# Mutating a minibinder against a Naumannella NUDIX protein

Our target was a NUDIX domain-containing protein from Naumannella: MSADPLGLLVEGLTDPGAAVDNTRWRSVPRQPRKAAVLALFGLADRGPQIVLTERAADLRSHPGQVSLPGGAVEPADPDLPATALREAAEEVALRTDTVQILGELPPVPVPVSHFNVTAVIGRWQNPHALRAADPAEVAAVHQVPIEVLAAPQTRCTAVHPRGFTSPGFVFGTDSGREVFVWGLTAFLLDALLRLGGWEQPWQVERRLPVPKERL

We started from this 64-residue minibinder: MSRSYFEAILEFLRMMKQFEEEFEELLEEAENEEELDEVIDEIAAILGFPDEEMREELRKRRRR

Predicted structure:
């Protein structure tokens, strides 16, 4: 039997040293609002894959933005996993009883916004069909093989019109559309590739402008 | 080459710090809802905000 493809990721979540290293970048906001996103890993013929969403083109802000399912904590949420699962159910019709929560990554403080964003890691034990459950807000749901995200030809350095850079991921989906992931989501995906032991060398100097439809 | 989660997040924070003063100034200088929404949309795009509640929290910052 082959090893658990999420084994290294799970070990990284329970590593006490990783929790201690968290102190160097502690949150900038005094009393931040909390948000959670779901990094949901399913297993398929090509190995692990992760669920991403694409926002609807008719939204007032940033149509075509790619992100992990998620949103702000609401008063009824007992914990961050509950937030991540609730948002995924609303956005992609995820049945939350099909998910095993594996843990949480340390929160990312987001200056200016006063939010701390926590990635919640889930194993999708009983995969089922997903859909854009709120088509006014979500245009597409993608299940992206980790091998596609890790592939050197997918990776780039994304360049924003204001001149800042982030990791970038450019790949085709089952629908034939090209997807461009940048910003915080791309930083999270980059970190997940490393924690999961999936990281491959790539050309950091391959710089691509963020397409207008992804801004 | 291998990087820890904390190194990736530190890179994100350095990026946000690079533009922190610019974004705060733009939020303060916005003179109407359209200008405010444009700045909030740009910040939200960087953060990958998945819902309107997070965007509304950014709007509240300007009203203070």
């Amino acid at each position: 039997m082959s090893a658990d493809p999420l084994g290294l990721l799970v070990e990284g979540l329970t590593d006490p040293g990783a929790a201690v290293d968290n102190t160097r970048w502690r949150s900038v906001p005094r009393q931040p609002r909390k948000a959670a996103v779901l990094a949901l890993f399913g297993l398929a013929d090509r190995g692990p894959q992760i669920v991403l969403t694409e926002r609807a083109a008719d939204l007032r802000s940033h149509p075509g933005q790619v992100s992990l399912p998620g949103g702000a904590v609401e008063p009824a949420d007992p914990d961050l996993p509950a937030t991540a699962l609730r948002e995924a159910a609303e956005e992609v019709a995820l049945r939350t009883d099909t998910v095993q929560i594996l843990g949480e990554l340390p929160p990312v403080p987001v200056p200016v916004s006063h939010f701390n964003v926590t990635a919640v890691i889930g194993r999708w034990q009983n995969p089922h069909a997903l859909r854009a459950a709120d088509p006014a807000e979500v245009a597409a749901v993608h299940q992206v093989p980790i091998e596609v995200l890790a592939a050197p030809q997918t990776r780039c350095t994304a360049v924003h019109p204001r001149g800042f850079t982030s990791p970038g991921f450019v790949f085709g989906t089952d629908s034939g559309r090209e997807v461009f992931v940048w910003g915080l989501t791309a930083f999270l995906l980059d970190a997940l590739l490393r924690l999961g032991g999936w990281e491959q060398p790539w050309q950091v100097e391959r710089r691509l402008p963020v397409p207008k439809e992804r801004l | 080459m291998s990087r820890s989660y904390f190194e990736a997040i530190l890179e994100f924070l350095r990026m946000m710090k690079q533009f922190e003063e610019e974004f705060e100034e733009l939020l303060e200088e916005a003179e109407n809802e359209e200008e405010l929404d444009e700045v909030i949309d740009e910040i939200a795009a960087i953060l990958g905000f998945p819902d309107e509640e997070m965007r509304e929290e950014l709007r509240k910052r300007r009203r203070r």

Let's begin with the site. The binder's first helix lay along a largely hydrophobic surface that included the target's Trp25, Val108, Phe164 and Phe187. Its second helix reached the target's Val110, Val112 and Trp182, and a loop led into a third helix beside the target's Arg33 and Phe115.

All the structures and binding effects here were computed, not measured. Each round made one mutation in the template, meaning the best binder so far.

## Round 1: Phe19→Trp

Phe19→Trp, in the first helix, was a predicted setback. Phenylalanine had rested against the target's Arg162 and Phe164. Tryptophan kept Phe164 but touched Gly163 instead of Arg162, while the binder's Met15 and Glu22 lost contacts. The larger ring may have disturbed its neighbours.

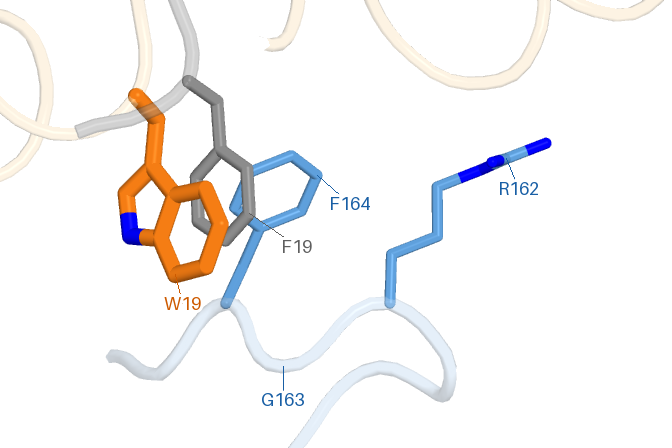
Phe19→Trp beside Arg162, Gly163 and Phe164, with the old side chain gray, the new one orange and target residues blue. Dashes in these pictures mark polar contacts in a single prediction; the discussion ignores those that don't recur across predictions.

## Round 2: Phe12→Leu

Carrying Phe12→Leu, the modelled complex appeared less stable than the template's. From the first helix, the ring had reached the target's Val108, Val110, Leu184 and Phe187. Leucine lost Val110 and Leu184, so it was probably too small for this hydrophobic pocket.

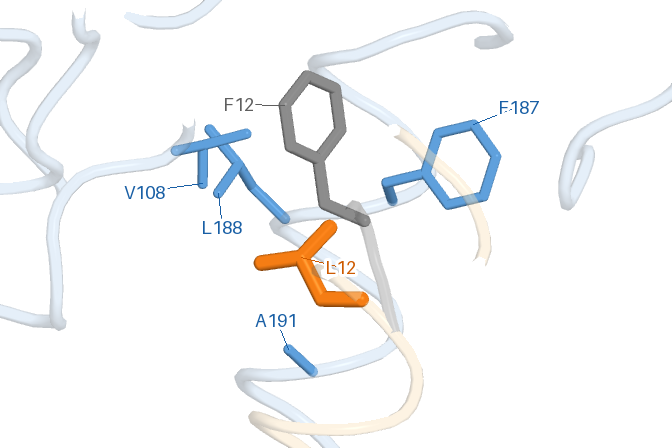
Phe12→Leu near the target's Val108, Phe187, Leu188 and Ala191, with the old binder overlaid on the new pose.

## Round 3: Leu47→Glu

Introducing Leu47→Glu into the second helix raised the predicted affinity. Leucine had simply touched the target's Val110. Glutamate kept that contact, reached Val112, and hydrogen-bonded to the backbone of Val112 and Ser113 and to the serine's side chain. Why would a charge suit such a greasy spot? Probably because that loop offered hydrogen-bond donors that leucine could not use. This became the template.

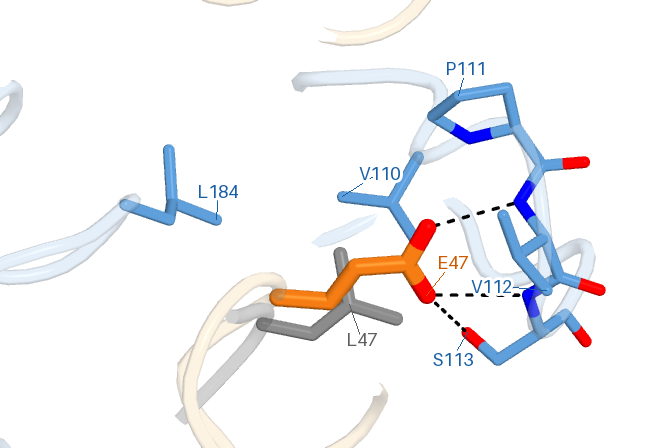
Leu47→Glu beside the target's Val110, Val112 and Ser113.

## Round 4: Phe19→His

With Phe19→His, the complex was expected to be about as stable as before. Histidine kept the target's Phe164 but gave up Arg162 and Gly163. Set beside round 1, this suggested that the position tolerated a smaller ring better than a larger one. The template kept phenylalanine.

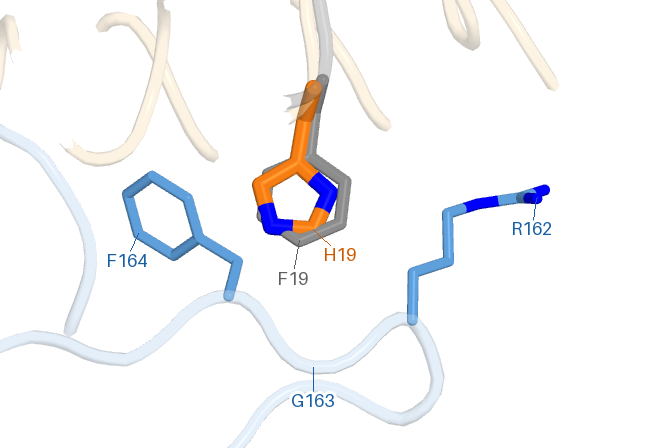
Phe19→His near the target's Arg162, Gly163 and Phe164.

## Round 5: Glu57→Ile

According to the prediction, Glu57→Ile made the binder no better or worse at holding the target. This third-helix position still touched the target's Arg33 and Phe115, but its salt bridge to Arg33 was gone. That charge pair apparently added little, and the template stood.

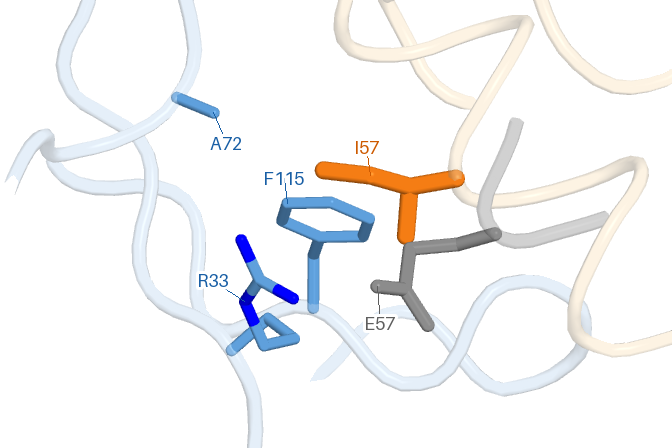
Glu57→Ile beside the target's Arg33 and Phe115.

## Round 6: Phe49→Tyr

From what the model said, Phe49→Tyr likely had little effect on binding. In the loop before the third helix, phenylalanine had touched the target's Ala35, Phe115 and Val117. Tyrosine kept Ala35 and traded the others for hydrogen bonds to the backbone of Gly71 and Ala72. The exchange seemed roughly even, and it was not kept.

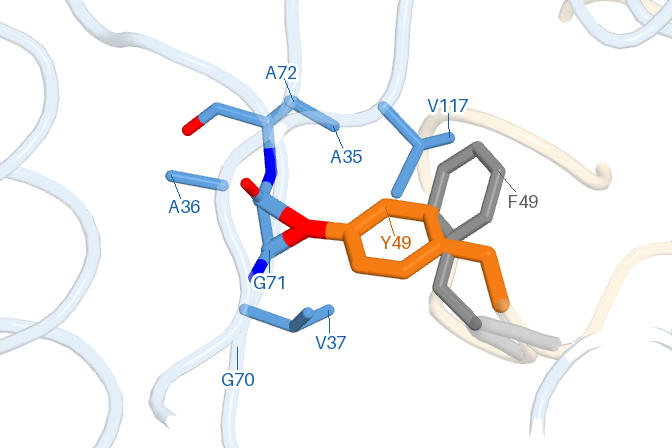
Phe49→Tyr among the target's Ala35, Gly71, Ala72 and Val117.

## Round 7: Met15→Gln

Met15→Gln, back in the first helix, was a predicted improvement. Methionine had lain against the target's Phe164 and Thr165. Glutamine preserved both contacts and hydrogen-bonded to the threonine's backbone and side chain. Notice the echo of round 3: a similar reach, now with a polar tip. That probably helped, although the binder's Met1 also gained contacts. The template now carried Glu47 and Gln15.

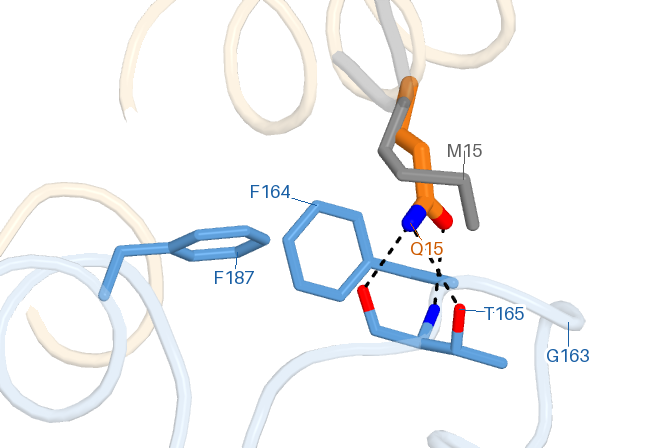
Met15→Gln beside the target's Phe164 and Thr165.

## Round 8: Phe6→Met

Carrying Phe6→Met, the predicted complex appeared about as stable as the template's. Near the start of the first helix, methionine retained the target's Val20 and Pro106 but let go of Gly17 and Ala18. The ring seemed dispensable, though the template kept it.

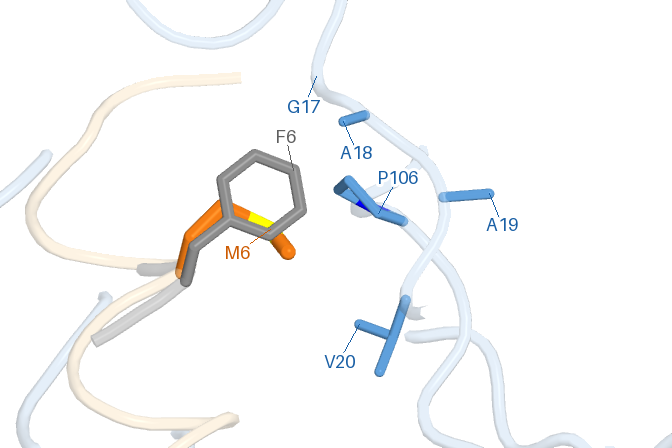
Phe6→Met near the target's Gly17, Ala18, Val20 and Pro106.

## Round 9: Phe6→Tyr

Introducing Phe6→Tyr left the computed affinity about the same. Of phenylalanine's partners on the target, tyrosine held only Val20, and its hydroxyl found no hydrogen bond across the interface. This looked like a permissive position, and the template was unchanged.

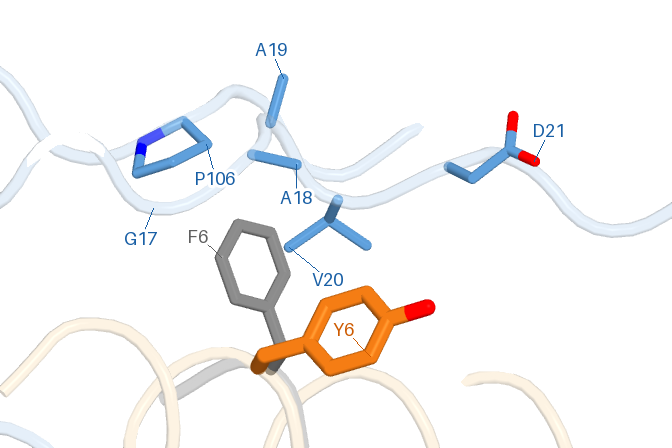
Phe6→Tyr near the target's Gly17, Ala18, Val20 and Pro106.

## Round 10: Met54→Trp

With Met54→Trp in the third helix, the complex was expected to be less stable. Both side chains touched the target's Ser113 and Phe115, so the direct contacts did not explain the result. The binder's neighbouring Glu53 left the target's Ala72 and approached the like-charged Glu74, perhaps displaced by the bulky ring. Methionine stayed.

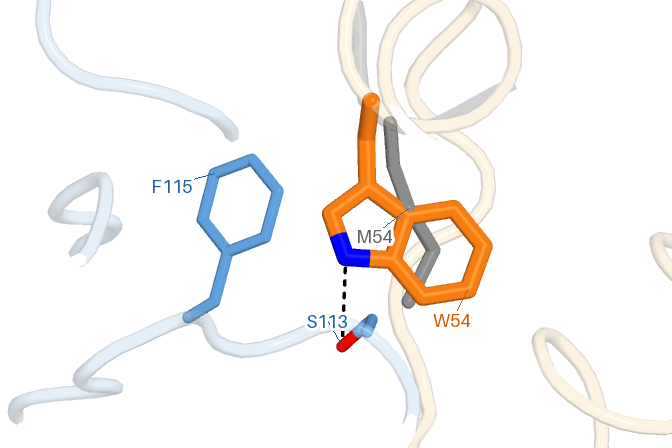
Met54→Trp beside the target's Ser113 and Phe115.

## Round 11: Phe12→Ala

According to the prediction, Phe12→Ala made the binder worse at holding the target. Alanine touched only the target's Phe187, abandoning Val108, Val110, Phe164 and Leu184. As with leucine, the likely cause was an underfilled pocket, and phenylalanine stayed.

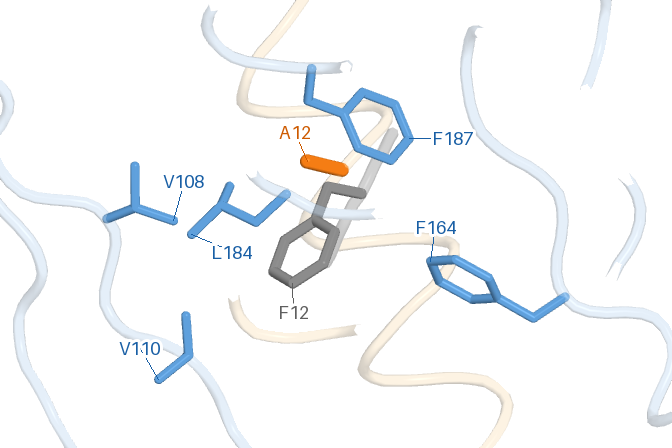
Phe12→Ala amid the target's Val108, Val110, Phe164, Leu184 and Phe187.

## Round 12: Lys17→Leu

From what the model said, Lys17→Leu likely made little difference to binding. Either side chain leaned from the first helix onto the target's Trp25. Lysine's hydrocarbon stem presumably served as well as leucine, and the template kept it.

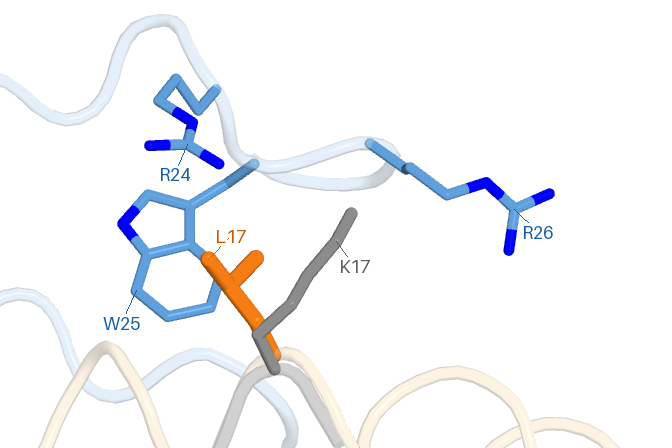
Lys17→Leu near the target's Arg24, Trp25 and Arg26.

## Round 13: Ala8→Val

Ala8→Val was predicted to be a neutral change. From the first helix, alanine had only grazed the target's Phe187 and Ala191. Valine settled against both and reached Arg194, but the binder's Met1 lost contacts, possibly offsetting any gain. The mutation was dropped.

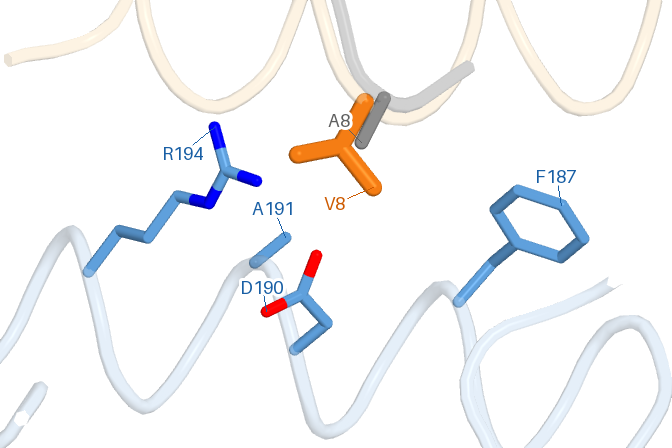
Ala8→Val facing the target's Phe187, Ala191 and Arg194.

## Round 14: Ala8→Tyr

Carrying Ala8→Tyr, the modelled complex appeared about as stable as the template's. Tyrosine stretched across the target's Asp190, Ala191 and Arg194 and hydrogen-bonded to Glu199. So there was room here, but filling it apparently earned little with either replacement. Alanine remained.

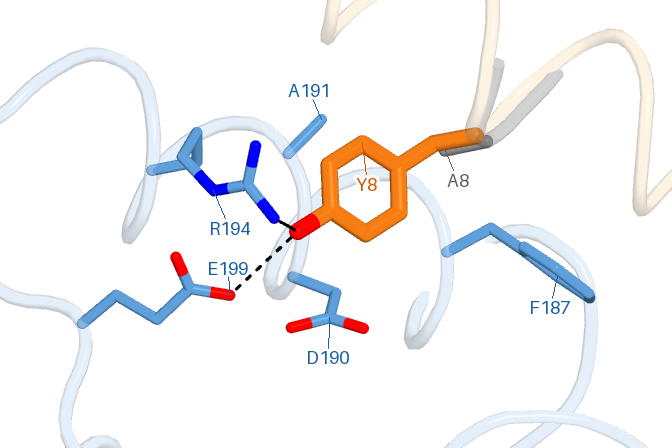
Ala8→Tyr near the target's Asp190, Ala191, Arg194 and Glu199.

## Round 15: Leu13→Ile

Introducing Leu13→Ile into the first helix kept the predicted affinity roughly level. Isoleucine lost the target's Val20 but preserved Trp25 and Pro109. Either branched hydrophobic shape seemed adequate, and the template stood.

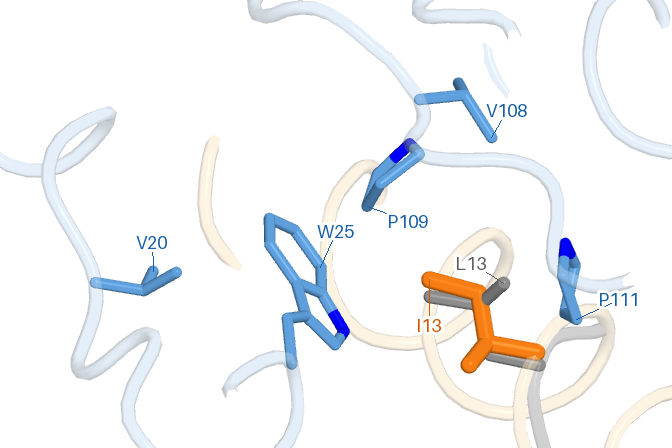
Leu13→Ile among the target's Val20, Trp25 and Pro109.

## Round 16: Phe49→Leu

With Phe49→Leu, the complex was expected to be more stable. Phenylalanine had contacted the target's Ala35, Gly71, Phe115 and Val117. Leucine gave these up, and its backbone hydrogen-bonded to the target's Gln65. The binder's Ala44 also bonded to Gln65, replacing Asp41, and its Pro50 moved onto the target's Val37 and Pro69. Shedding the ring, which tyrosine had retained, may have let the loop settle better. This became the template.

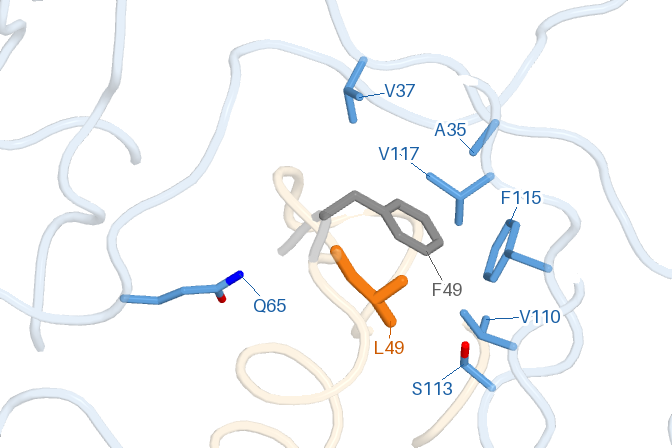
Phe49→Leu near the target's Ala35, Val37, Gln65, Phe115 and Val117.

## Round 17: Glu22→Trp

According to the prediction, Glu22→Trp left the binder about as good at holding the target. This first-helix glutamate had formed a salt bridge with the target's Arg162. Tryptophan lay against Arg162 and His160 instead, and the binder's Glu42 also lost its bridge to that arginine. Ring contacts may have compensated, but the template kept glutamate.

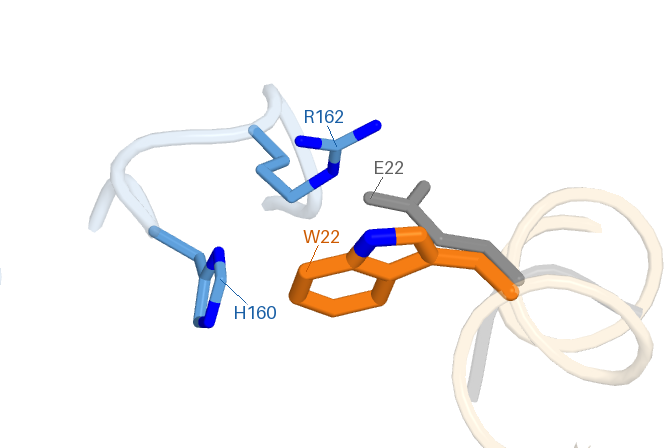
Glu22→Trp beside the target's His160 and Arg162.

## What the predictions favored

The best design combined Leu47→Glu, Met15→Gln and Phe49→Leu: MSRSYFEAILEFLRQMKQFEEEFEELLEEAENEEELDEVIDEIAAIEGLPDEEMREELRKRRRR

It was predicted to bind far better than the starting design, and its interface was modelled with confidence.

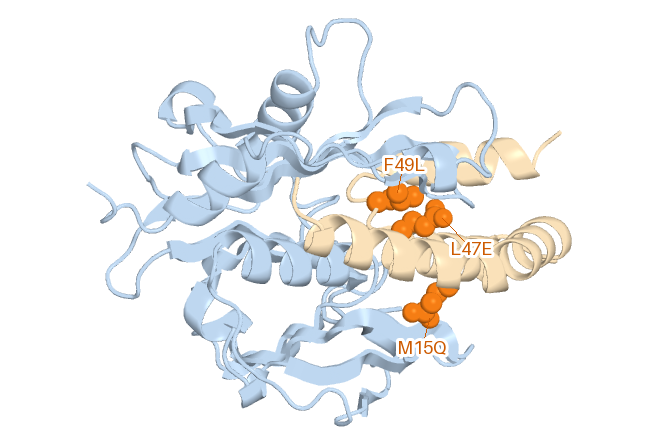
The final complex, with the target pale blue, the binder pale orange and the side chains changed from the start as orange spheres.

So what did this target want? The predictions favored a large aromatic anchor at binder position 12, in the pocket formed by the target's Val108, Val110, Phe164, Leu184 and Phe187. They favored polar tips where the target offered backbone and hydroxyl partners: Glu47 against its Val112 and Ser113, and Gln15 against its Thr165. In the binder's loop, they preferred leucine at 49 to either aromatic residue tried.

Binder positions 6, 8, 13, 17, 22 and 57 accepted the replacements tried without predicted gain, so extra contacts alone were no guarantee. What the predictions argued against was shrinking the anchor at 12, or placing tryptophan at 19 or 54, where the smaller phenylalanine and methionine fared better.